# Mutating a minibinder against a snail Stn1 domain

The target was an Stn1 C-terminal domain-containing protein from Biomphalaria, possibly a single domain of it: MCILMQKDASAKTDDLETAKRDALETLTSVLLHLESSNGCVLSRPGQIFEVIRPGCPLANKVMAIINEACAGGKNAERGCHRLQVEDTLRRSRDYSSVPACVVTYLLDCLETSSDLFMSEPQRYMALQT

The starting design was a 78-residue minibinder: MKKKEKALEILKEKLRYVFYKLGKEFGLTDEEVDEIIDETIDDLVDEKEIITVEEIVDEIFDEMIEFYEKKKEKKKKK

In silico complex, binder last:
Amino acid sequence: MCILMQKDASAKTDDLETAKRDALETLTSVLLHLESSNGCVLSRPGQIFEVIRPGCPLANKVMAIINEACAGGKNAERGCHRLQVEDTLRRSRDYSSVPACVVTYLLDCLETSSDLFMSEPQRYMALQT
Amino acid sequence: MKKKEKALEILKEKLRYVFYKLGKEFGLTDEEVDEIIDETIDDLVDEKEIITVEEIVDEIFDEMIEFYEKKKEKKKKK
């Protein structure tokens, strides 16, 4: 490993680029691990991660799915099943590859924030639209 | 709530291993590196909807360079 700040300009440039590349790979690997193990981030193209929380883009999409499912028909009384949320996301352009643990983390966040409640095991309804 | 705090702790722990070694080359103590990582991660993850990996890395490097330059200024004054 090279000393980044103590070398002349050409050597410092090469060492800095190597250290930056190593840091980029490490941070990306850590965030992918958090996505798969915790679900608090969602990987996107271009080394970008969405932070999963109420009001984030995925949260808005999931809320729309649940509200639409519960607006009429069979789900109005029982709530929207999580598998329907996942199936609808899989058919979308932007969220077709969302891992299940991310959906779990998001639904927990939305329930904690009182945007949703679990009406039956794995079924959700919006508290206020 | 506790899931988010645990995830942030894991992220910070992994980044410490990368940046402790690099920080020593910048003349930083492990505690100085901890401060940079804690502030950068808390600010970006908690307040941003989108994490761009390159932006986070650049911010950490910029902070490390800033600490290094402060130390050089103190050496010159002695």
């Amino acid at each position: 490993m090279c000393i980044l700040m103590q070398k002349d300009a050409s050597a410092k440039t090469d060492d800095l680029e190597t250290a930056k590349r190593d840091a980029l790979e490490t941070l990306t690997s850590v965030l992918l691990h958090l996505e798969s193990s915790n679900g608090c981030v969602l990987s996107r193209p271009g080394q970008i991660f969405e932070v999963i929380r109420p009001g984030c883009p995925l949260a808005n999409k999931v809320m729309a799915i649940i509200n639409e499912a519960c607006a009429g028909g069979k789900n109005a009384e029982r709530g929207c099943h999580r598998l329907q949320v996942e199936d609808t996301l899989r058919r979308s352009r932007d969220y077709s590859s969302v891992p299940a643990c991310v959906v779990t983390y998001l639904l927990d966040c939305l329930e904690t924030s009182s945007d949703l409640f679990m009406s039956e095991p794995q079924r959700y309804m919006a508290l206020q639209t | 709530m506790k899931k988010k705090e645990k995830a942030l702790e894991i992220l910070k722990e992994k980044l410490r291993y990368v940046f402790y070694k690099l920080g020593k080359e910048f003349g930083l103590t492990d505690e100085e590196v901890d401060e940079i990582i804690d502030e950068t991660i808390d600010d970006l993850v908690d307040e941003k909807e989108i994490i761009t990996v390159e932006e986070i890395v650049d911010e950490i490097f910029d902070e490390m360079i800033e600490f290094y330059e402060k130390k050089k200024e103190k050496k010159k004054k002695k």

The site centred on a target helix displaying A19, A23, L24, L27, V30, L31 and L34, with K20 among them. Binder helices 1 and 3 covered this hydrophobic face. Alongside, a short binder strand and its flanking residues hydrogen-bonded to the backbone of target Q47, F49 and V51, close to target R53.

All structures and binding changes were computed, not measured in the lab. Each variant was compared with the template, the best design up to that point.

## K4L and K72E

With K4L and K72E, the modelled interaction got stronger. In helix 1, binder K4 had sat near the like charge of target R53, whereas leucine packed against target C40 and V51. Binder E49 also gained a salt bridge to R53. Position 72 made no lasting contact, so trading repulsion for hydrophobic packing at position 4 was the likelier cause. This variant became the template.

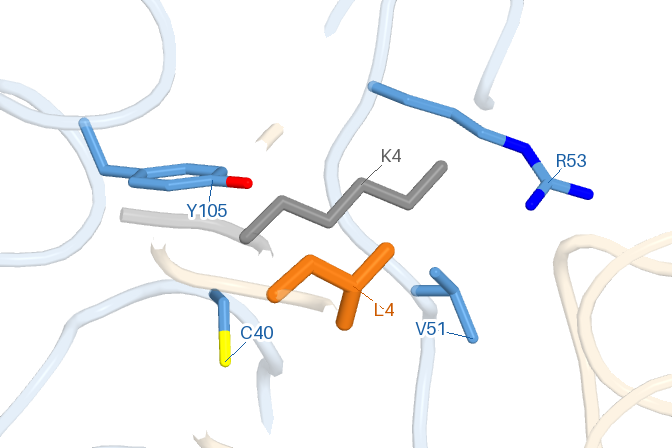
K4L beside target C40, V51 and R53, with the old side chain gray, the new one orange and target residues blue. Here and below, any dashes link polar atoms that lie close in one sampled model; only those that persist from model to model count as bonds in the text.

## K48Q and E49K

Predicted affinity fell with the loop mutations K48Q and E49K. Binder Q48 still touched target R53 and hydrogen-bonded to the P54 backbone. K49, however, lost the glutamate's salt bridge to target R53, its packing on C56 and P57, and its backbone bond to V51. A positive charge probably suited this arginine's neighbourhood poorly, and the template stayed.

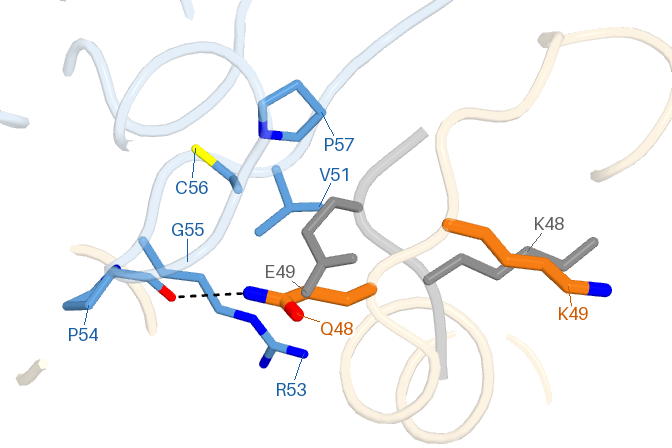
E49K and K48Q near target V51, R53, P54 and C56.

## I50T and F61K

The modelled interface deteriorated with I50T and F61K, and neither was kept. On the binder strand, threonine still met target E50 but no longer reached P57. In helix 3, F61 had covered target L16, A19 and K20; lysine gave up that packing and placed a like charge beside K20. Either loss of hydrophobic surface could have been responsible.

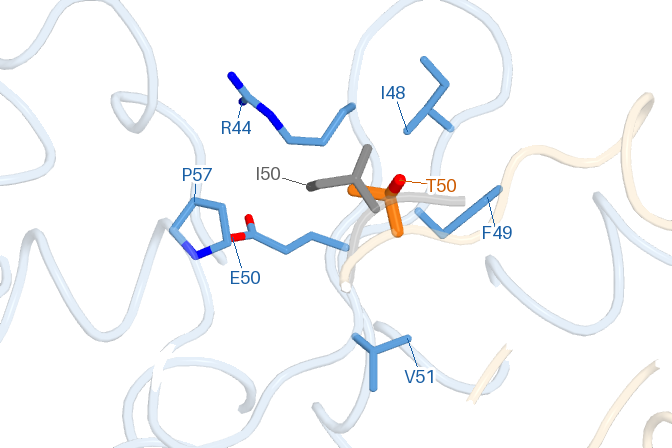
I50T with target I48, E50 and P57.

## A7L and V57L

Together, A7L and V57L were predicted to be severely damaging and were discarded. Binder A7 had rested on target L34, but leucine met C40 and V41 instead, while binder L4 lost its packing on target C40 and V51. In helix 3, L57 kept target A23 and L24 but lost K20. Crowding at position 7 may have displaced L4.

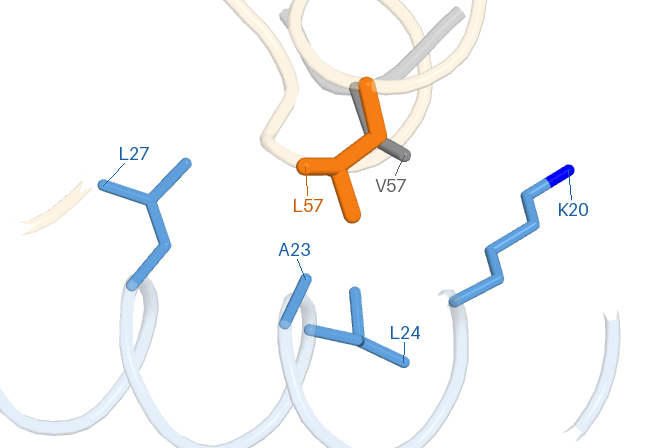
V57L facing target K20, A23, L24 and L27.

## L15F and D58E

Predicted affinity dropped sharply with L15F and D58E, so the template stood. Binder F15 still lay on target L27, and E58 still paired with target K20. Elsewhere, binder E49 and E54 lost their salt bridges to target R53 and K20, respectively. The bulkier ring may have shifted the binder, but the local contacts did not explain so large a fall.

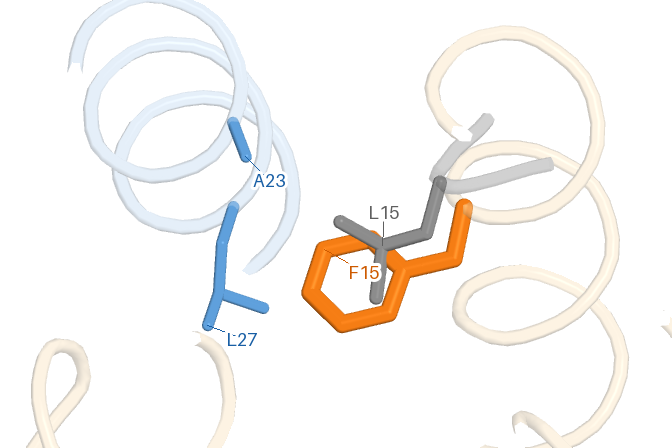
L15F next to target A23 and L27.

## E25K and D38S

The modelled interface improved with E25K and D38S, and both entered the template. Binder E25, in helix 1, had faced the like charge of target D15; lysine packed against that aspartate and formed a salt bridge. Position 38 in helix 2 stayed clear of the target, making the charge reversal the more plausible source of the gain.

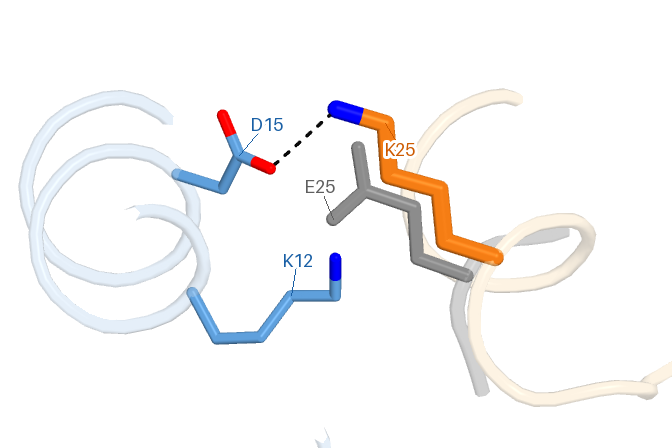
E25K near target K12 and D15.

## L4F, D46S and I50V

The combination of L4F, D46S and I50V was expected to hurt and was dropped. Binder F4 kept leucine's partners, target C40 and V51, and S46 gained a backbone hydrogen bond to target R53. The shorter V50 lost target P57 and only grazed the target strand, while binder E49 stopped packing on R53. Looser packing around position 50 may have outweighed the new bond.

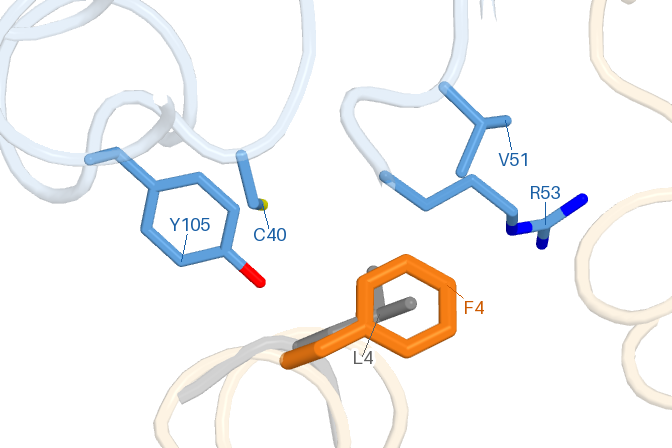
L4F among target C40, V51, R53 and Y105.

## D34F and I56V

D34F and I56V were predicted to be tolerated, with no gain to carry forward. Binder position 34, in helix 2, had no lasting target contact with either residue. In helix 3, V56 reached target L27 as isoleucine had, suggesting that the extra methyl group was dispensable.

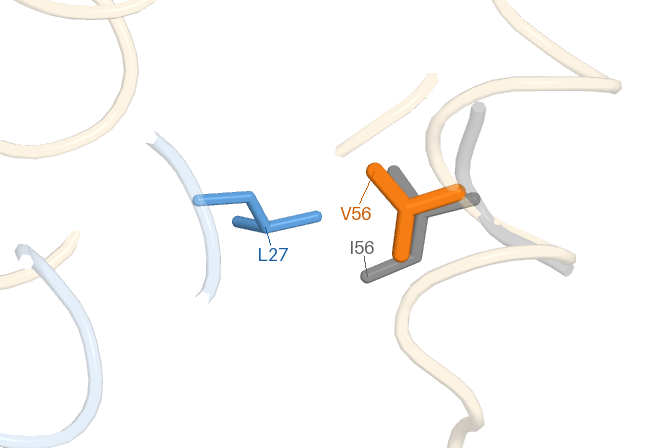
I56V against target L27.

## L22I, I51L and E54I

The modelled interaction got weaker with L22I, I51L and E54I, which were set aside. Binder position 22 switched from target L16 to A19, and L51 kept the backbone pairing with target F49 while adding packing on V51. I54 exchanged a salt bridge to target K20 for contact with L24. Binder K3 and L4 lost packing too, so no single cause stood out.

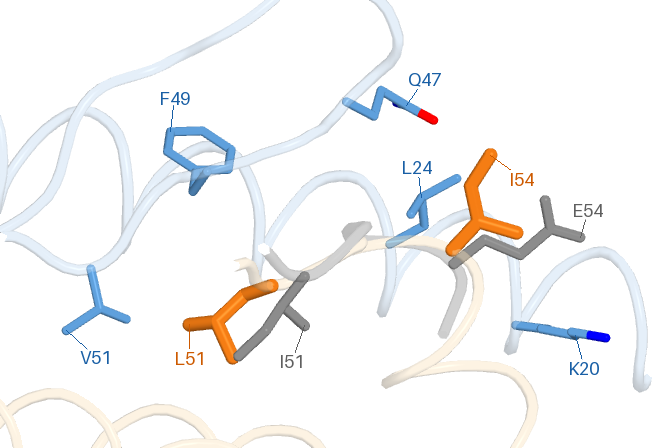
I51L and E54I with target K20, L24, F49 and V51.

## K2S, K3R and L11I

Predicted affinity rose with K2S, K3R and L11I, giving a new template. Binder position 2 remained away from the target. R3 kept lysine's packing on target N38 and Y105 and added a hydrogen bond to the N38 backbone. The β-branched I11 met target L31 and L34 instead of L27 and V30. Either change could have seated helix 1 better.

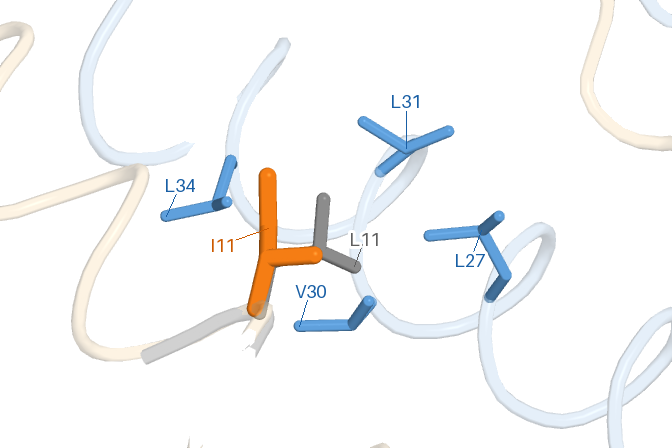
L11I along target L27, V30, L31 and L34.

## I50T and F61Y

Pairing I50T with F61Y was predicted to be damaging, and the template was retained. Binder T50 again lost target P57, and E49 stopped packing on target R53. Y61 touched target L16 rather than A19 and K20, while binder L22 and F26 lost L16. Both mutations added a hydroxyl where a nonpolar side chain had packed, which may have been unfavourable at either site.

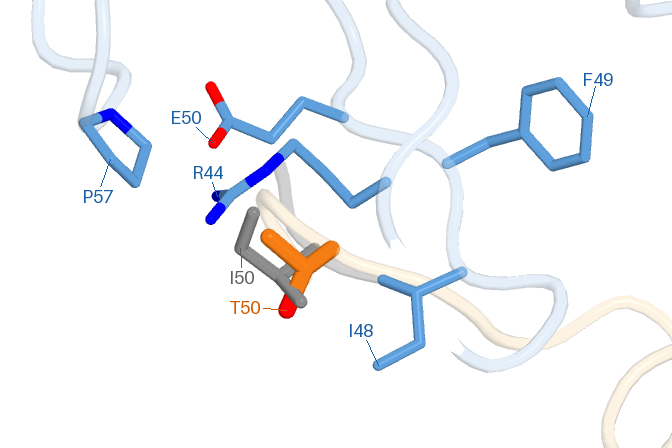
I50T beside target F49, E50 and P57.

## V57I and E73A

The modelled interaction hardly changed with V57I and E73A, so neither was adopted. Binder I57 kept target A23 and L24 and also reached L27, while position 73 stayed off the interface. There seemed to be room for another carbon at position 57, provided perhaps that the side chain remained β-branched.

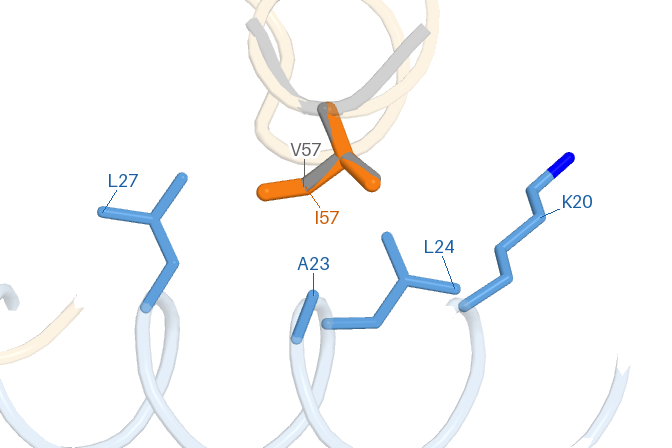
V57I over target A23, L24 and L27.

## A7Y and D62E

Predicted affinity fell with A7Y and D62E, and the pair was dropped. Binder Y7 retained target L34 and hydrogen-bonded to N38, while position 62 had no lasting contact. Yet binder L15, V45 and E49 lost packing on target L27, V51 and R53, respectively. As with A7L, a large residue here may have pushed the binder out of position.

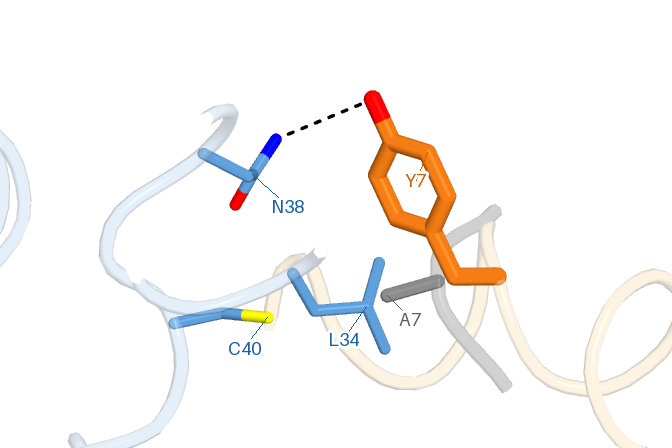
A7Y near target L34, N38 and C40.

## K6R and F26L

K6R and F26L left predicted affinity essentially level, and the template stayed. Neither lysine nor arginine at binder position 6 engaged the target. L26 gave up the phenylalanine's contact with target L16, which suggested that this peripheral packing contributed little.

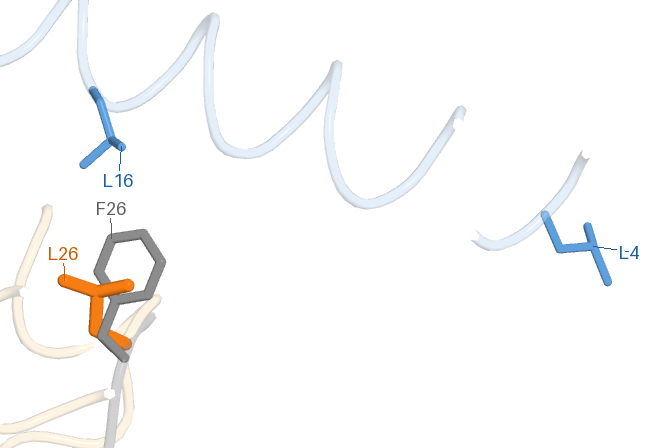
F26L with target L4 and L16.

## V18T and E69D

V18T with E69D was predicted to be neutral and was not kept. Binder V18 had touched target D22 and A23; the similarly shaped threonine touched A19 and A23. The nearby aspartate may have made this spot polar enough to accept a hydroxyl. Binder position 69 made no steady contact.

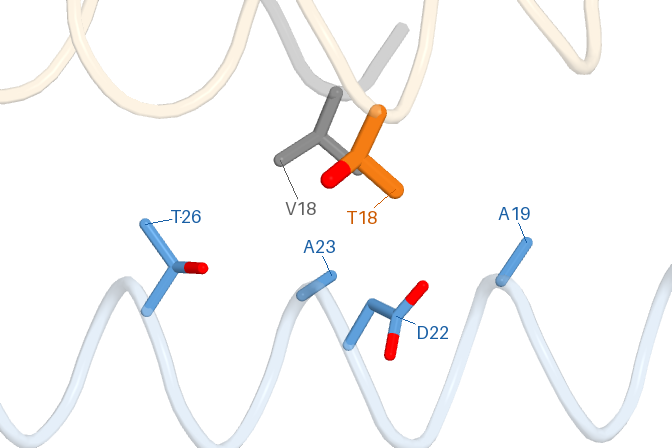
V18T facing target A19, D22, A23 and T26.

## L15F, V18I and V53M

The modelled interface deteriorated with L15F, V18I and V53M, leaving the template in place. Binder F15 added target A23, and I18 added A19 and T26. M53 kept its backbone bond to target Q47 but traded L24 for T28 and L31. Broader contact did not explain the decline, although excess bulk might, and L15F had now appeared in both this variant and an earlier weaker one.

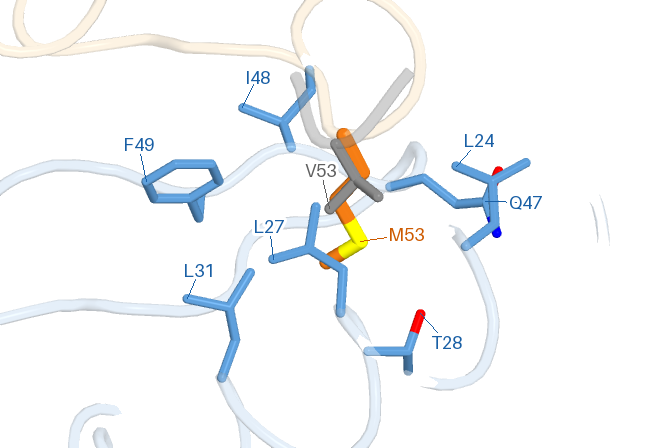
V53M among target L24, L27, T28, L31 and Q47.

## F26L and D58A

F26L and D58A were predicted to be tolerated but were not carried forward. Binder L26 again lost target L16 and merely brushed K12. A58 could not form the aspartate's salt bridge to target K20, and the bridge from binder E54 disappeared too. These ion pairs apparently added little, perhaps because water competes well for such charges.

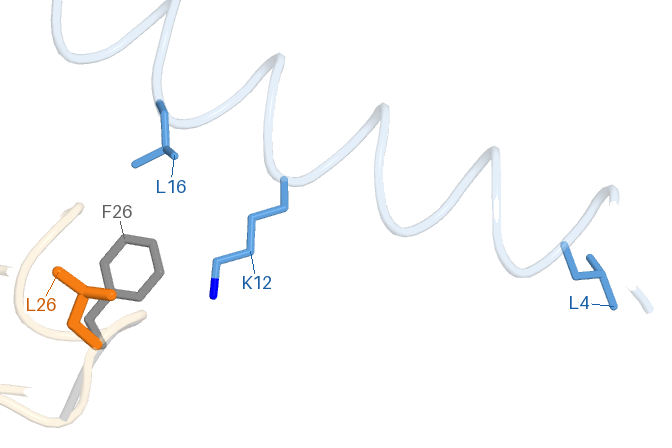
F26L near target L4, K12 and L16.

## The final design

The best design carried K2S, K3R, K4L, L11I, E25K, D38S and K72E. Its predicted affinity was far above the starting design's, and its interface was modelled with confidence.

Final sequence: MSRLEKALEIIKEKLRYVFYKLGKKFGLTDEEVDEIISETIDDLVDEKEIITVEEIVDEIFDEMIEFYEKKEEKKKKK

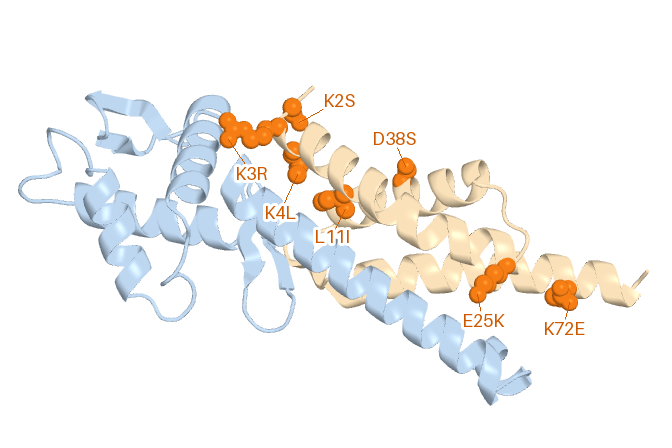
The final complex, with the target pale blue, the binder pale orange and the mutated side chains as orange spheres.

## What this target wants from a binder

The predictions favoured compact hydrophobic side chains over the target helix from A23 to L34, supplied by binder A7, I11, L15, V53, I56 and V57. Variants that enlarged position 7 or 15 always fared worse, whereas V56, I57 and T18 were tolerated. Binder F61 covered target A19 and K20, and was never replaced without a predicted loss.

Along the target strand, the models favoured backbone pairing through binder E49, I51 and V53, an acid at position 49 for target R53, and isoleucine at 50 to reach target P57. At the edges, they favoured leucine at binder position 4 against target V51, lysine at 25 opposite target D15, and possibly arginine at 3 beside target N38. Binder F26 and the salt bridges to target K20 appeared dispensable.

Because mutations always came in groups, these assignments remain inferences. The predictions argued against like charges facing target R53, D15 or K20, smaller or more polar residues at binder position 50, and bulk added simply to gain contact.